The starting design was a nanobody modelled against a lactococcin 972 family bacteriocin from Streptomycetaceae, lying across the target's strands and adjoining loops.

Target sequence: MAAASLAGISVVGISGTAHAGTTGSVSISVPGCIGHLNLAPNWAYGHLDSYTTTCWLTVFDRNDQTGKVSSQTISYGPGGSGDTGQFYHDSVVHAVAMAISNGSQSNDTAWYH

Starting nanobody: EVQLVESGGGLVQPGGSLRLSCAASGRIENIMIMGWYRQAPGKGRELVAGISGSGSATGYADSVKGRFTISRDNAKNTLYLQMNSLRPEDTAVYYCAFLQYGFGRDRVRTEMYWGQGTLVTVSS

Predicted structure:
């Protein structure tokens, strides 16, 4: 099952294993900032590349059984990069999403199981 | 439905200091970034400093690094900007803004809320 495509976003793969989530990498950007939501079958993390400005990136995890959302925000100045922690992700219960901002503009992804 | 009110602006000599405050009220939940922005005459609005909603991630414009410090009250209702070693180039209207996220069925959504601004003038 293919994930929905957004402007500046690409999805590299689809998992075929039972309860395993979508795999691949989803990229979003705002001026000066690029974010990657990296999806493995049962976990995910975000990677932020900051080029010309300070950037923030947040990865969200939604538990569809409880409705609870958890998240982590990271930030880097020009030339910096790094990863969030890992979030559990699967095809049934846990979906992940990502948002990015340069402080003035923002962009976001769909939810991925 | 976040309301933001800035205070602390004024006239100050070069080398001086000011502390800006931003009082927030309303539904102050799900904040991605709390930030200070400035707009000088004839220029666009630029981010000066930002801090994540959790307080764990901060960022500064290069022009203010080492001189300005963003902070917040632990009660999460007030954002501060300590401005030291002020220069004439820092003259601007300073705005507080919060980037709030919400959870649409299909995607995360974000919305920015702004205060009305407070004038800082640095003049010799």
């Amino acid at each position: 099952m293919a994930a929905a495509s957004l402007a500046g976003i690409s999805v590299v793969g689809i998992s075929g294993t039972a309860h395993a989530g979508t795999t691949g990498s989803v990229s979003i950007s705002v001026p000066g900032c690029i974010g990657h939501l990296n999806l493995a079958p049962n976990w995910a993390y975000g990677h932020l590349d900051s080029y010309t400005t300070t950037c923030w990136l947040t990865v969200f995890d939604r538990n569809d059984q409880t409705g609870k959302v958890s998240s982590q925000t990271i930030s880097y100045g020009p030339g910096g990069s790094g990863d969030t922690g890992q979030f559990y992700h699967d095809s049934v219960v846990h979906a992940v999403a990502m948002a990015i901002s340069n402080g003035s503009q923002s962009n976001d992804t769909a939810w991925y199981h | 439905e976040v309301q933001l009110v800035e205070s602390g602006g004024g006239l100050v000599q070069p080398g001086g200091s000011l502390r800006l405050s931003c009082a927030a009220s309303g539904r102050i939940e799900n904040i991605m970034i709390m930030g200070w922005y400035r707009q000088a005459p004839g220029k666009g609005r630029e981010l000066v400093a930002g801090i994540s909603g959790s307080g764990s991630a901060t960022g500064y414009a290069d022009s203010v690094k080492g001189r300005f410090t963003i902070s917040r009250d632990n009660a999460k209702n007030t954002l501060y900007l300590q401005m030291n070693s002020l220069r004439p180039e820092d003259t601007a209207v300073y705005y507080c803004a919060f980037l709030q996220y919400g959870f649409g069925r299909d995607r995360v959504r974000t919305e920015m809320y702004w205060g009305q601004g407070t004038l800082v003038t640095v003049s010799s």

CDR1 sat around target W56, CDR2 lay against target T73 to S75, and CDR3 covered target F60 and much of the stretch from S104 to W111. The binder's framework joined in through Y37 and L47. Numbering runs sequentially along each chain rather than by an antibody scheme. All structures here, and all verdicts on whether a mutation helped binding, were computed rather than measured. Each round started from the baseline, the best design up to that point.

Round 1 tried I33->F in CDR1, where the isoleucine rested against target W56. Predicted affinity decreased. The phenylalanine kept W56 and also reached target S101 and G103, but binder A57 lost its packing with target I74, as did binder M112 with target S104. The larger ring probably made room for itself at the expense of other contacts.

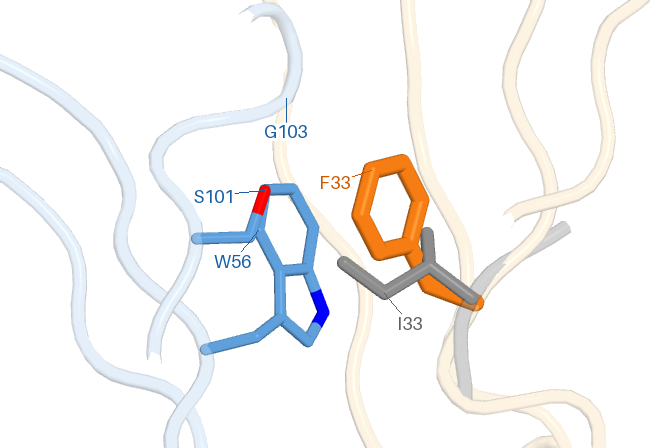
I33->F beside target W56, S101 and G103, with the old side chain gray, the new one orange and target residues blue. Only one of the repeated predictions is pictured each time, with dashes for its possible hydrogen bonds; the description keeps to bonds found in a majority of the models.

Round 2 combined G50->M + Y101->T + R105->H + R109->G. Binder Y101 had leaned on target F60, while the other three only grazed target W56, R62, D108 and W111 between them. The calculation strongly disfavored the set. It produced no reliable binding pose, so there were no contacts to show which mutation was responsible.

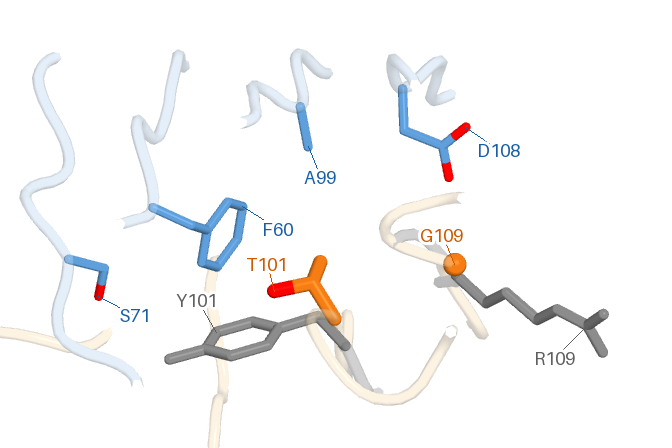
Y101->T and R109->G with target F60, S71, A99 and D108.

Round 3, Y101->L + F103->Y, changed two CDR3 aromatics that both touched target F60, with F103 also meeting target V69 and W111. Predicted affinity held about level, and the baseline stayed. Both new residues kept those partners, and binder T110 gained packing against target S106. Position 101 apparently did not need a ring to cover F60.

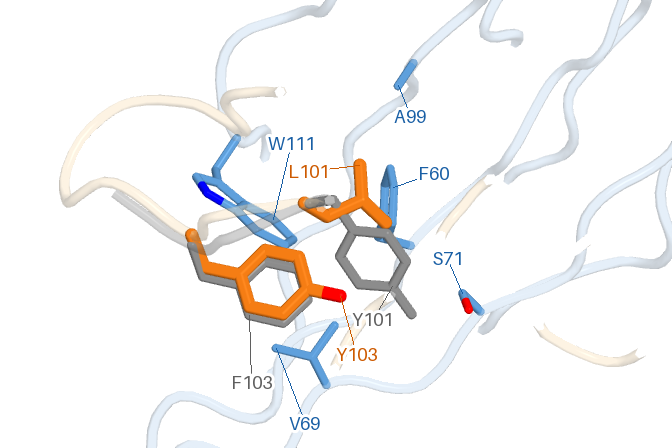
Y101->L + F103->Y among target F60, V69, S71, A99 and W111.

In round 4, I33->M + Y101->F replaced residues lying against target W56 and F60, respectively. The pair came out neither ahead nor behind in the prediction and was not kept. Both contacts survived, suggesting that the tyrosine hydroxyl was dispensable and that flexible methionine fitted position 33 more easily than a rigid ring had.

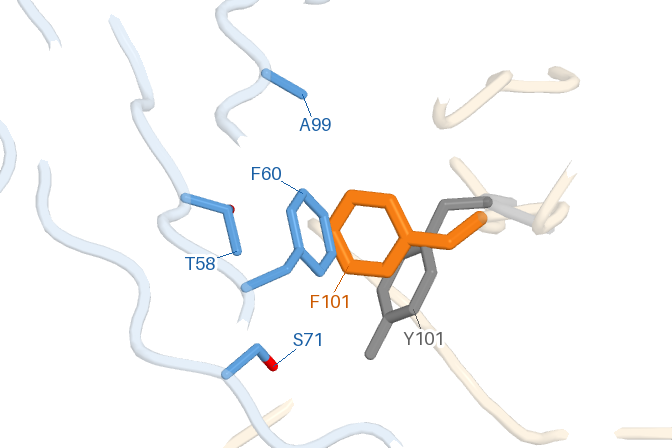
Y101->F near target T58, F60, S71 and A99.

Round 5 made G50->I + S56->D + R105->G + V108->F. Binder V108 had nestled among target F60, D108 and W111, whereas the others made only glancing contact. These mutations were expected to hurt badly. The binder could no longer be placed with confidence. Crowding at position 50 or 108 was a plausible cause, though neither was tested alone.

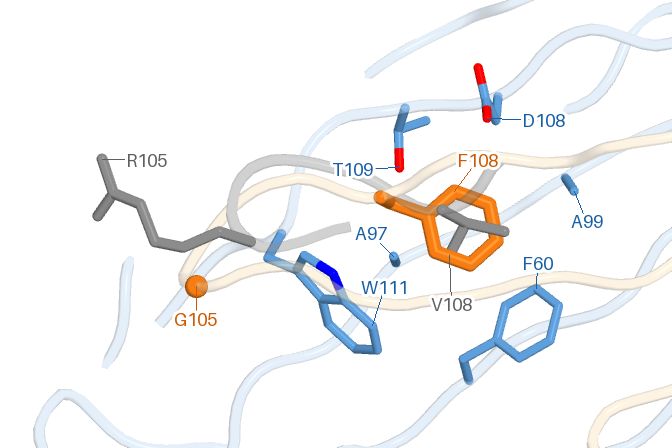
V108->F and R105->G with target F60, A97, A99, D108, T109 and W111.

Round 6 was R107->V + M112->N. The arginine had formed a salt bridge with target D108, hydrogen bonded to its backbone and lain along target T109, while the methionine touched target S104. Predicted affinity fell sharply, and no dependable pose emerged. Valine can supply neither of arginine's polar interactions, which may explain the drop, although the asparagine could also have contributed.

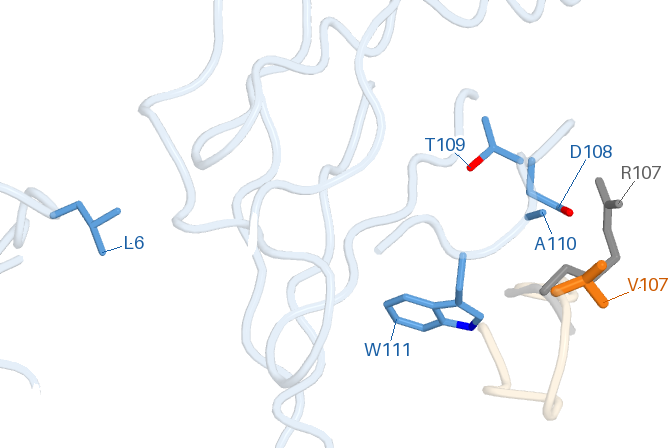
R107->V beside target L6, D108, T109, A110 and W111.

Round 7 brought M32->F + G50->N + A57->P + D106->P. Binder M32 had contacted target W56, L57, T58, A99 and I100, G50 had skimmed target W56, A57 had met target I74 and S75, and D106 had paired backbones with target W111. The variant came out far behind in the prediction, without a trustworthy pose. Proline restricts the backbone and lacks an amide hydrogen, so either proline was suspect, as was the added side chain at 50.

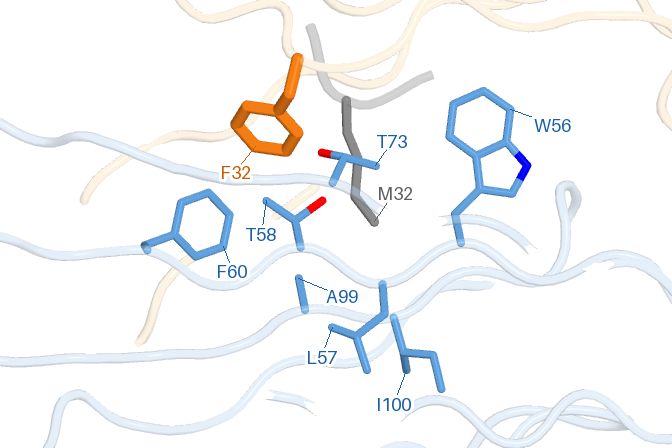
M32->F with target W56, L57, T58, F60, T73, A99 and I100.

Round 8 took F103->Y alone, at the residue touching target F60, V69 and W111. The modelled interface was essentially as good as before, so the baseline stood. Tyrosine met the same residues, and its hydroxyl seemed to add nothing.

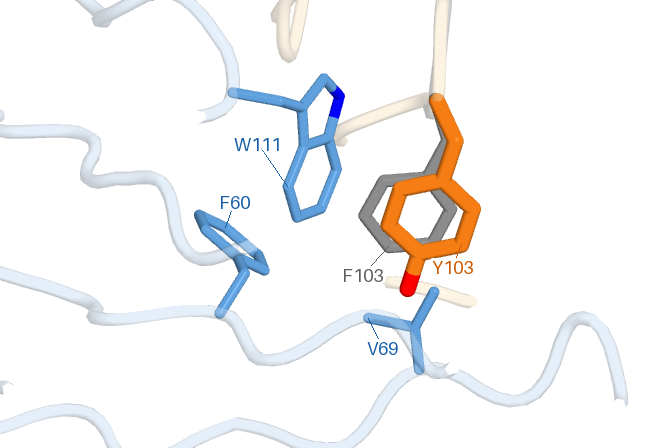
F103->Y against target F60, V69 and W111.

Round 9 paired M32->F + A57->L, the first at the patch around target W56, A99 and I100, the second beside target I74 and S75. Predicted affinity increased, and this became the baseline. F32 exchanged target T58 for S101, while binder L57 added target T73 and a backbone hydrogen bond to target W56. Binder R107 and T110 gained packing, and binder L47 and S52 lost theirs. The larger hydrophobic side chains likely filled this region better, though the credit could not be divided. F32 by itself now seemed an unlikely explanation for round 7.

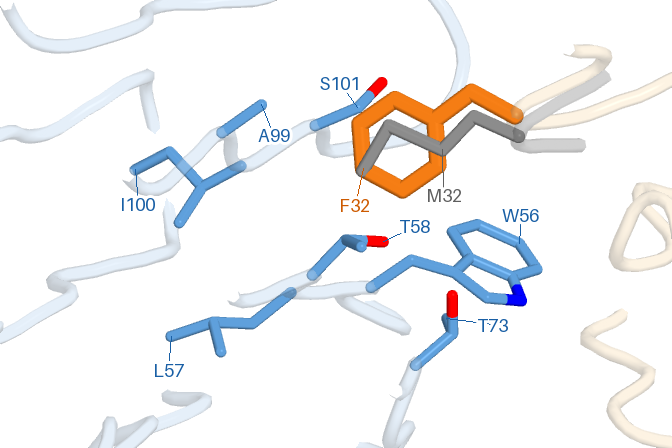
M32->F amid target W56, L57, T58, T73, A99, I100 and S101.

Round 10 introduced I33->F + R109->K + T110->Y + M112->F. Binder I33 had touched target W56 and T110 had hydrogen bonded to target S106, while R109 and M112 only brushed the surface. The combination was heavily disfavored by the calculation and yielded no convincing pose. F33 had already hurt alone, and two more rings may have compounded the crowding.

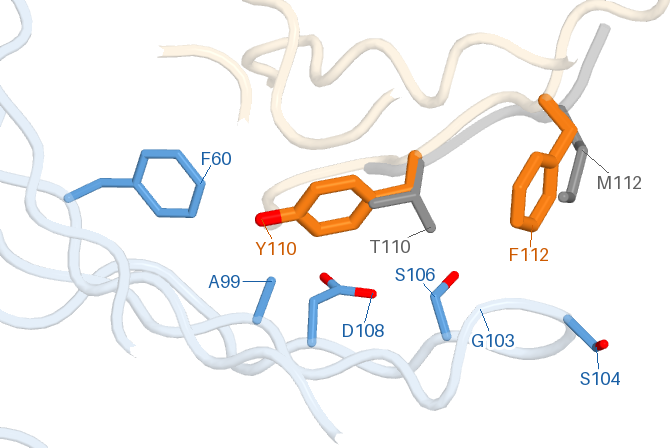
T110->Y and M112->F with target F60, A99, G103, S104, S106 and D108.

Round 11 tested G104->L, where the glycine's backbone hydrogen bonded to target W111. The modelled interface improved, and the leucine was carried forward. It kept that bond without adding packing of its own, but new hydrogen bonds appeared from binder R107 to target W111 and from binder T110 to target D108. Replacing a flexible glycine may have steadied CDR3 in a shape suited to this stretch of the target.

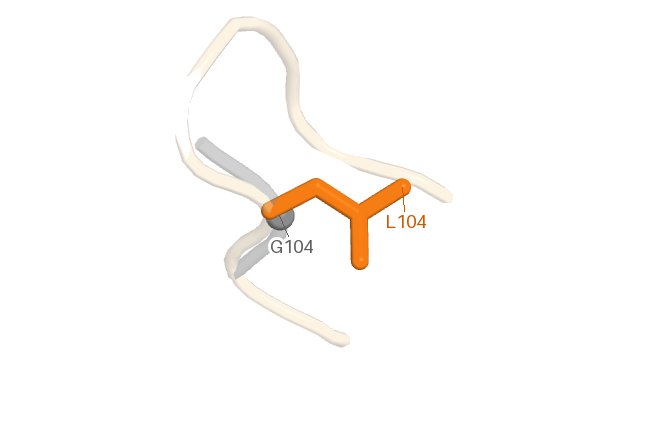
G104->L, with no target residue near enough to be drawn.

Round 12, L57->A + M112->E, altered the binder residues lying against target T73 to S75 and target S104, respectively. Predicted affinity decreased steeply. Alanine kept the backbone bond to target W56 but lost target S75, and glutamate hardly reached the target's S104 loop. Contacts gained by binder L47, S52 and Y101 did not compensate. Reduced packing and an acid with no positive partner could both have mattered.

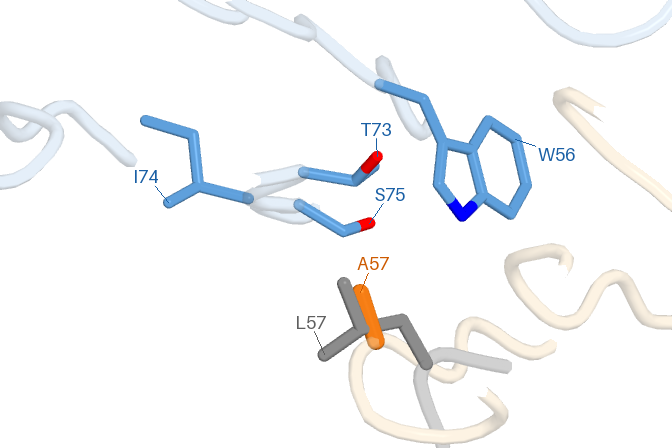
L57->A beside target W56, T73, I74 and S75.

Round 13 applied R105->T + D106->G to residues whose backbones hydrogen bonded to target R62 and W111, respectively. The modelled interface deteriorated severely. Both bonds vanished, along with the one from binder L104 to target W111 and some packing by binder Y37 and L99. Such scattered losses suggested a change in loop shape, perhaps because glycine loosened it.

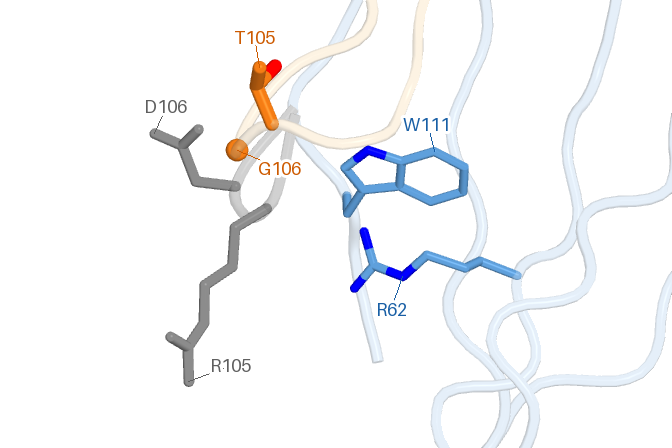
R105->T + D106->G near target R62 and W111.

Round 14 combined Q100->F + F103->L + E111->Y + M112->R. Binder Q100 and E111 had no consistent target contact, F103 sat against target F60, V69 and W111, and M112 touched target S104. The set came out ahead in the prediction and became the baseline. L103 kept the same hydrophobic partners, and R112 added hydrogen bonds to the backbone of target G103 and S104, although binder R107 lost its bond to target W111. Arginine suits exposed backbone carbonyls, making it a plausible contributor. Still, no mutation was isolated, and binder F100 and Y111 could have acted indirectly despite staying off the target.

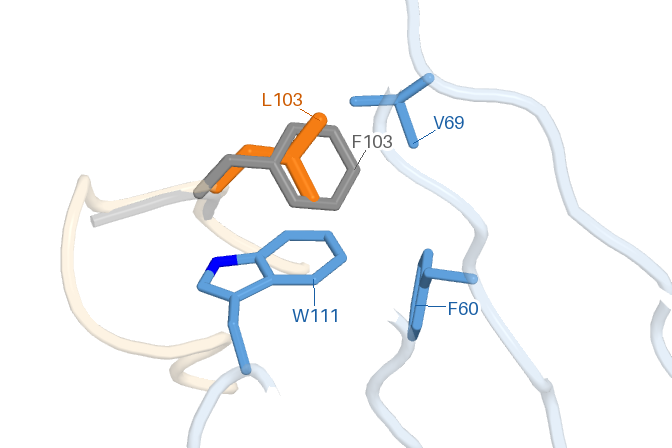
F103->L against target F60, V69 and W111.

Round 15 made D106->E, adding one methylene to the residue that paired backbones with target W111. The change was expected to hurt greatly. Glutamate held no stable contact, the pose shifted, and binder L99 and R112 lost packing against target S106 and S104. Since the original bond involved only backbone atoms, the short aspartate side chain probably helped shape the loop, a role that charge alone could not fill.

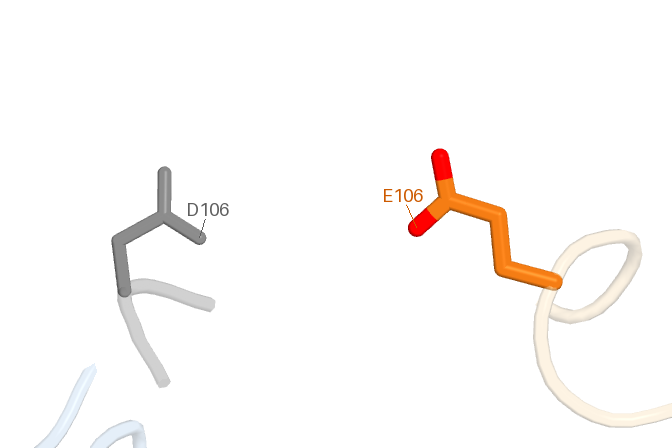
D106->E with the old binder overlaid on the new pose and no target residue close enough to draw.

Round 16 tried F32->L, where the ring contacted target W56, L57, A99, I100 and S101. Predicted affinity dropped a long way. Leucine touched target T58 and F60 instead, while binder L57 lost its hydrogen bond to target W56 and binder L103 came off target F60. The shorter, branched side chain seemingly could not span a patch that both methionine and phenylalanine had reached.

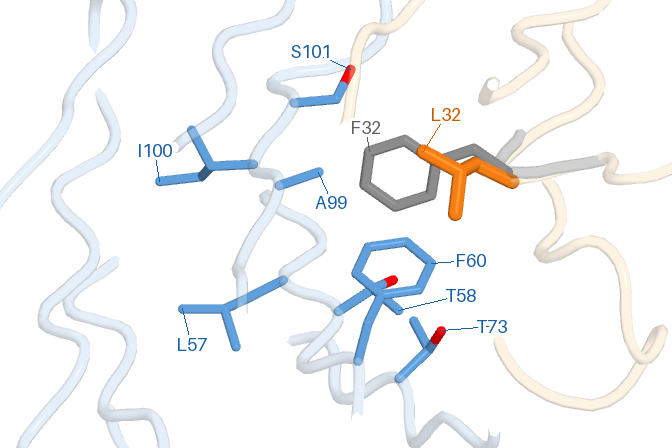
F32->L with target L57, T58, F60, T73, A99, I100 and S101.

Round 17 was S52->D, at a CDR2 serine in faint contact with target W56. The calculation had no real preference, and the serine stayed. Aspartate only skimmed target W56 and T73, presumably too peripheral for its charge to matter.

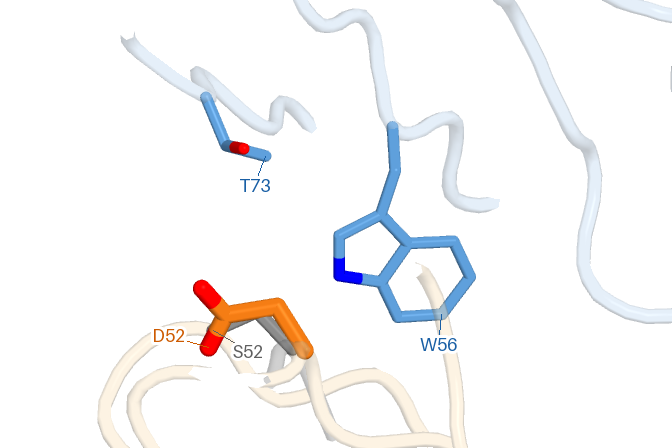
S52->D near target W56 and T73.

The best design was therefore the baseline from round 14, carrying M32->F + A57->L + Q100->F + F103->L + G104->L + E111->Y + M112->R. It finished far ahead of the start in the prediction, with a confidently modelled interface.

Its sequence: EVQLVESGGGLVQPGGSLRLSCAASGRIENIFIMGWYRQAPGKGRELVAGISGSGSLTGYADSVKGRFTISRDNAKNTLYLQMNSLRPEDTAVYYCAFLFYGLLRDRVRTYRYWGQGTLVTVSS

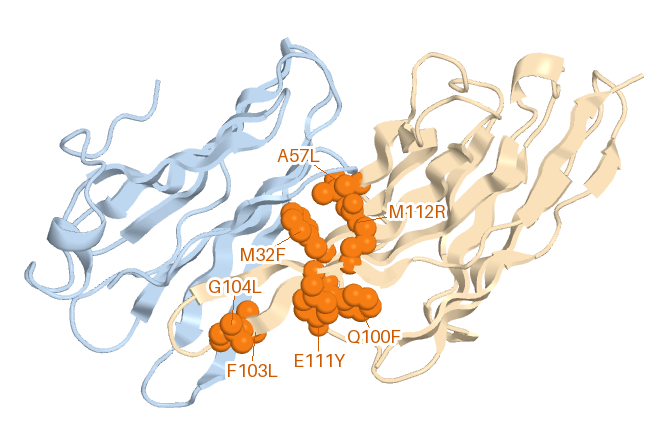
The whole final complex, with the target pale blue, the binder pale orange and side chains that differ from the start as orange spheres.

For a binder to this target, the predictions favored hydrophobic cover over two neighboring patches. Around target W56 and T73 to S75, that meant phenylalanine at binder position 32, leucine at 57 and a nonaromatic hydrophobic residue at 33. Around target F60, V69 and W111 there was more freedom, with tyrosine, phenylalanine and leucine all appearing at binder positions 101 and 103 in designs that held level or improved.

Along target G103 to W111, the predictions favored a well-shaped CDR3 rich in hydrogen bonds: leucine over glycine at binder position 104, aspartate at 106, arginine at 107 facing target D108, threonine at 110 by target S106 and D108, and arginine at 112 against the target's loop backbone. The clearest things to avoid were leucine at 32, phenylalanine at 33 and glutamate at 106, each disfavored alone. Replacing binder G50, R105, R107, V108, R109 or T110 also looked risky, though those positions were only ever changed alongside others.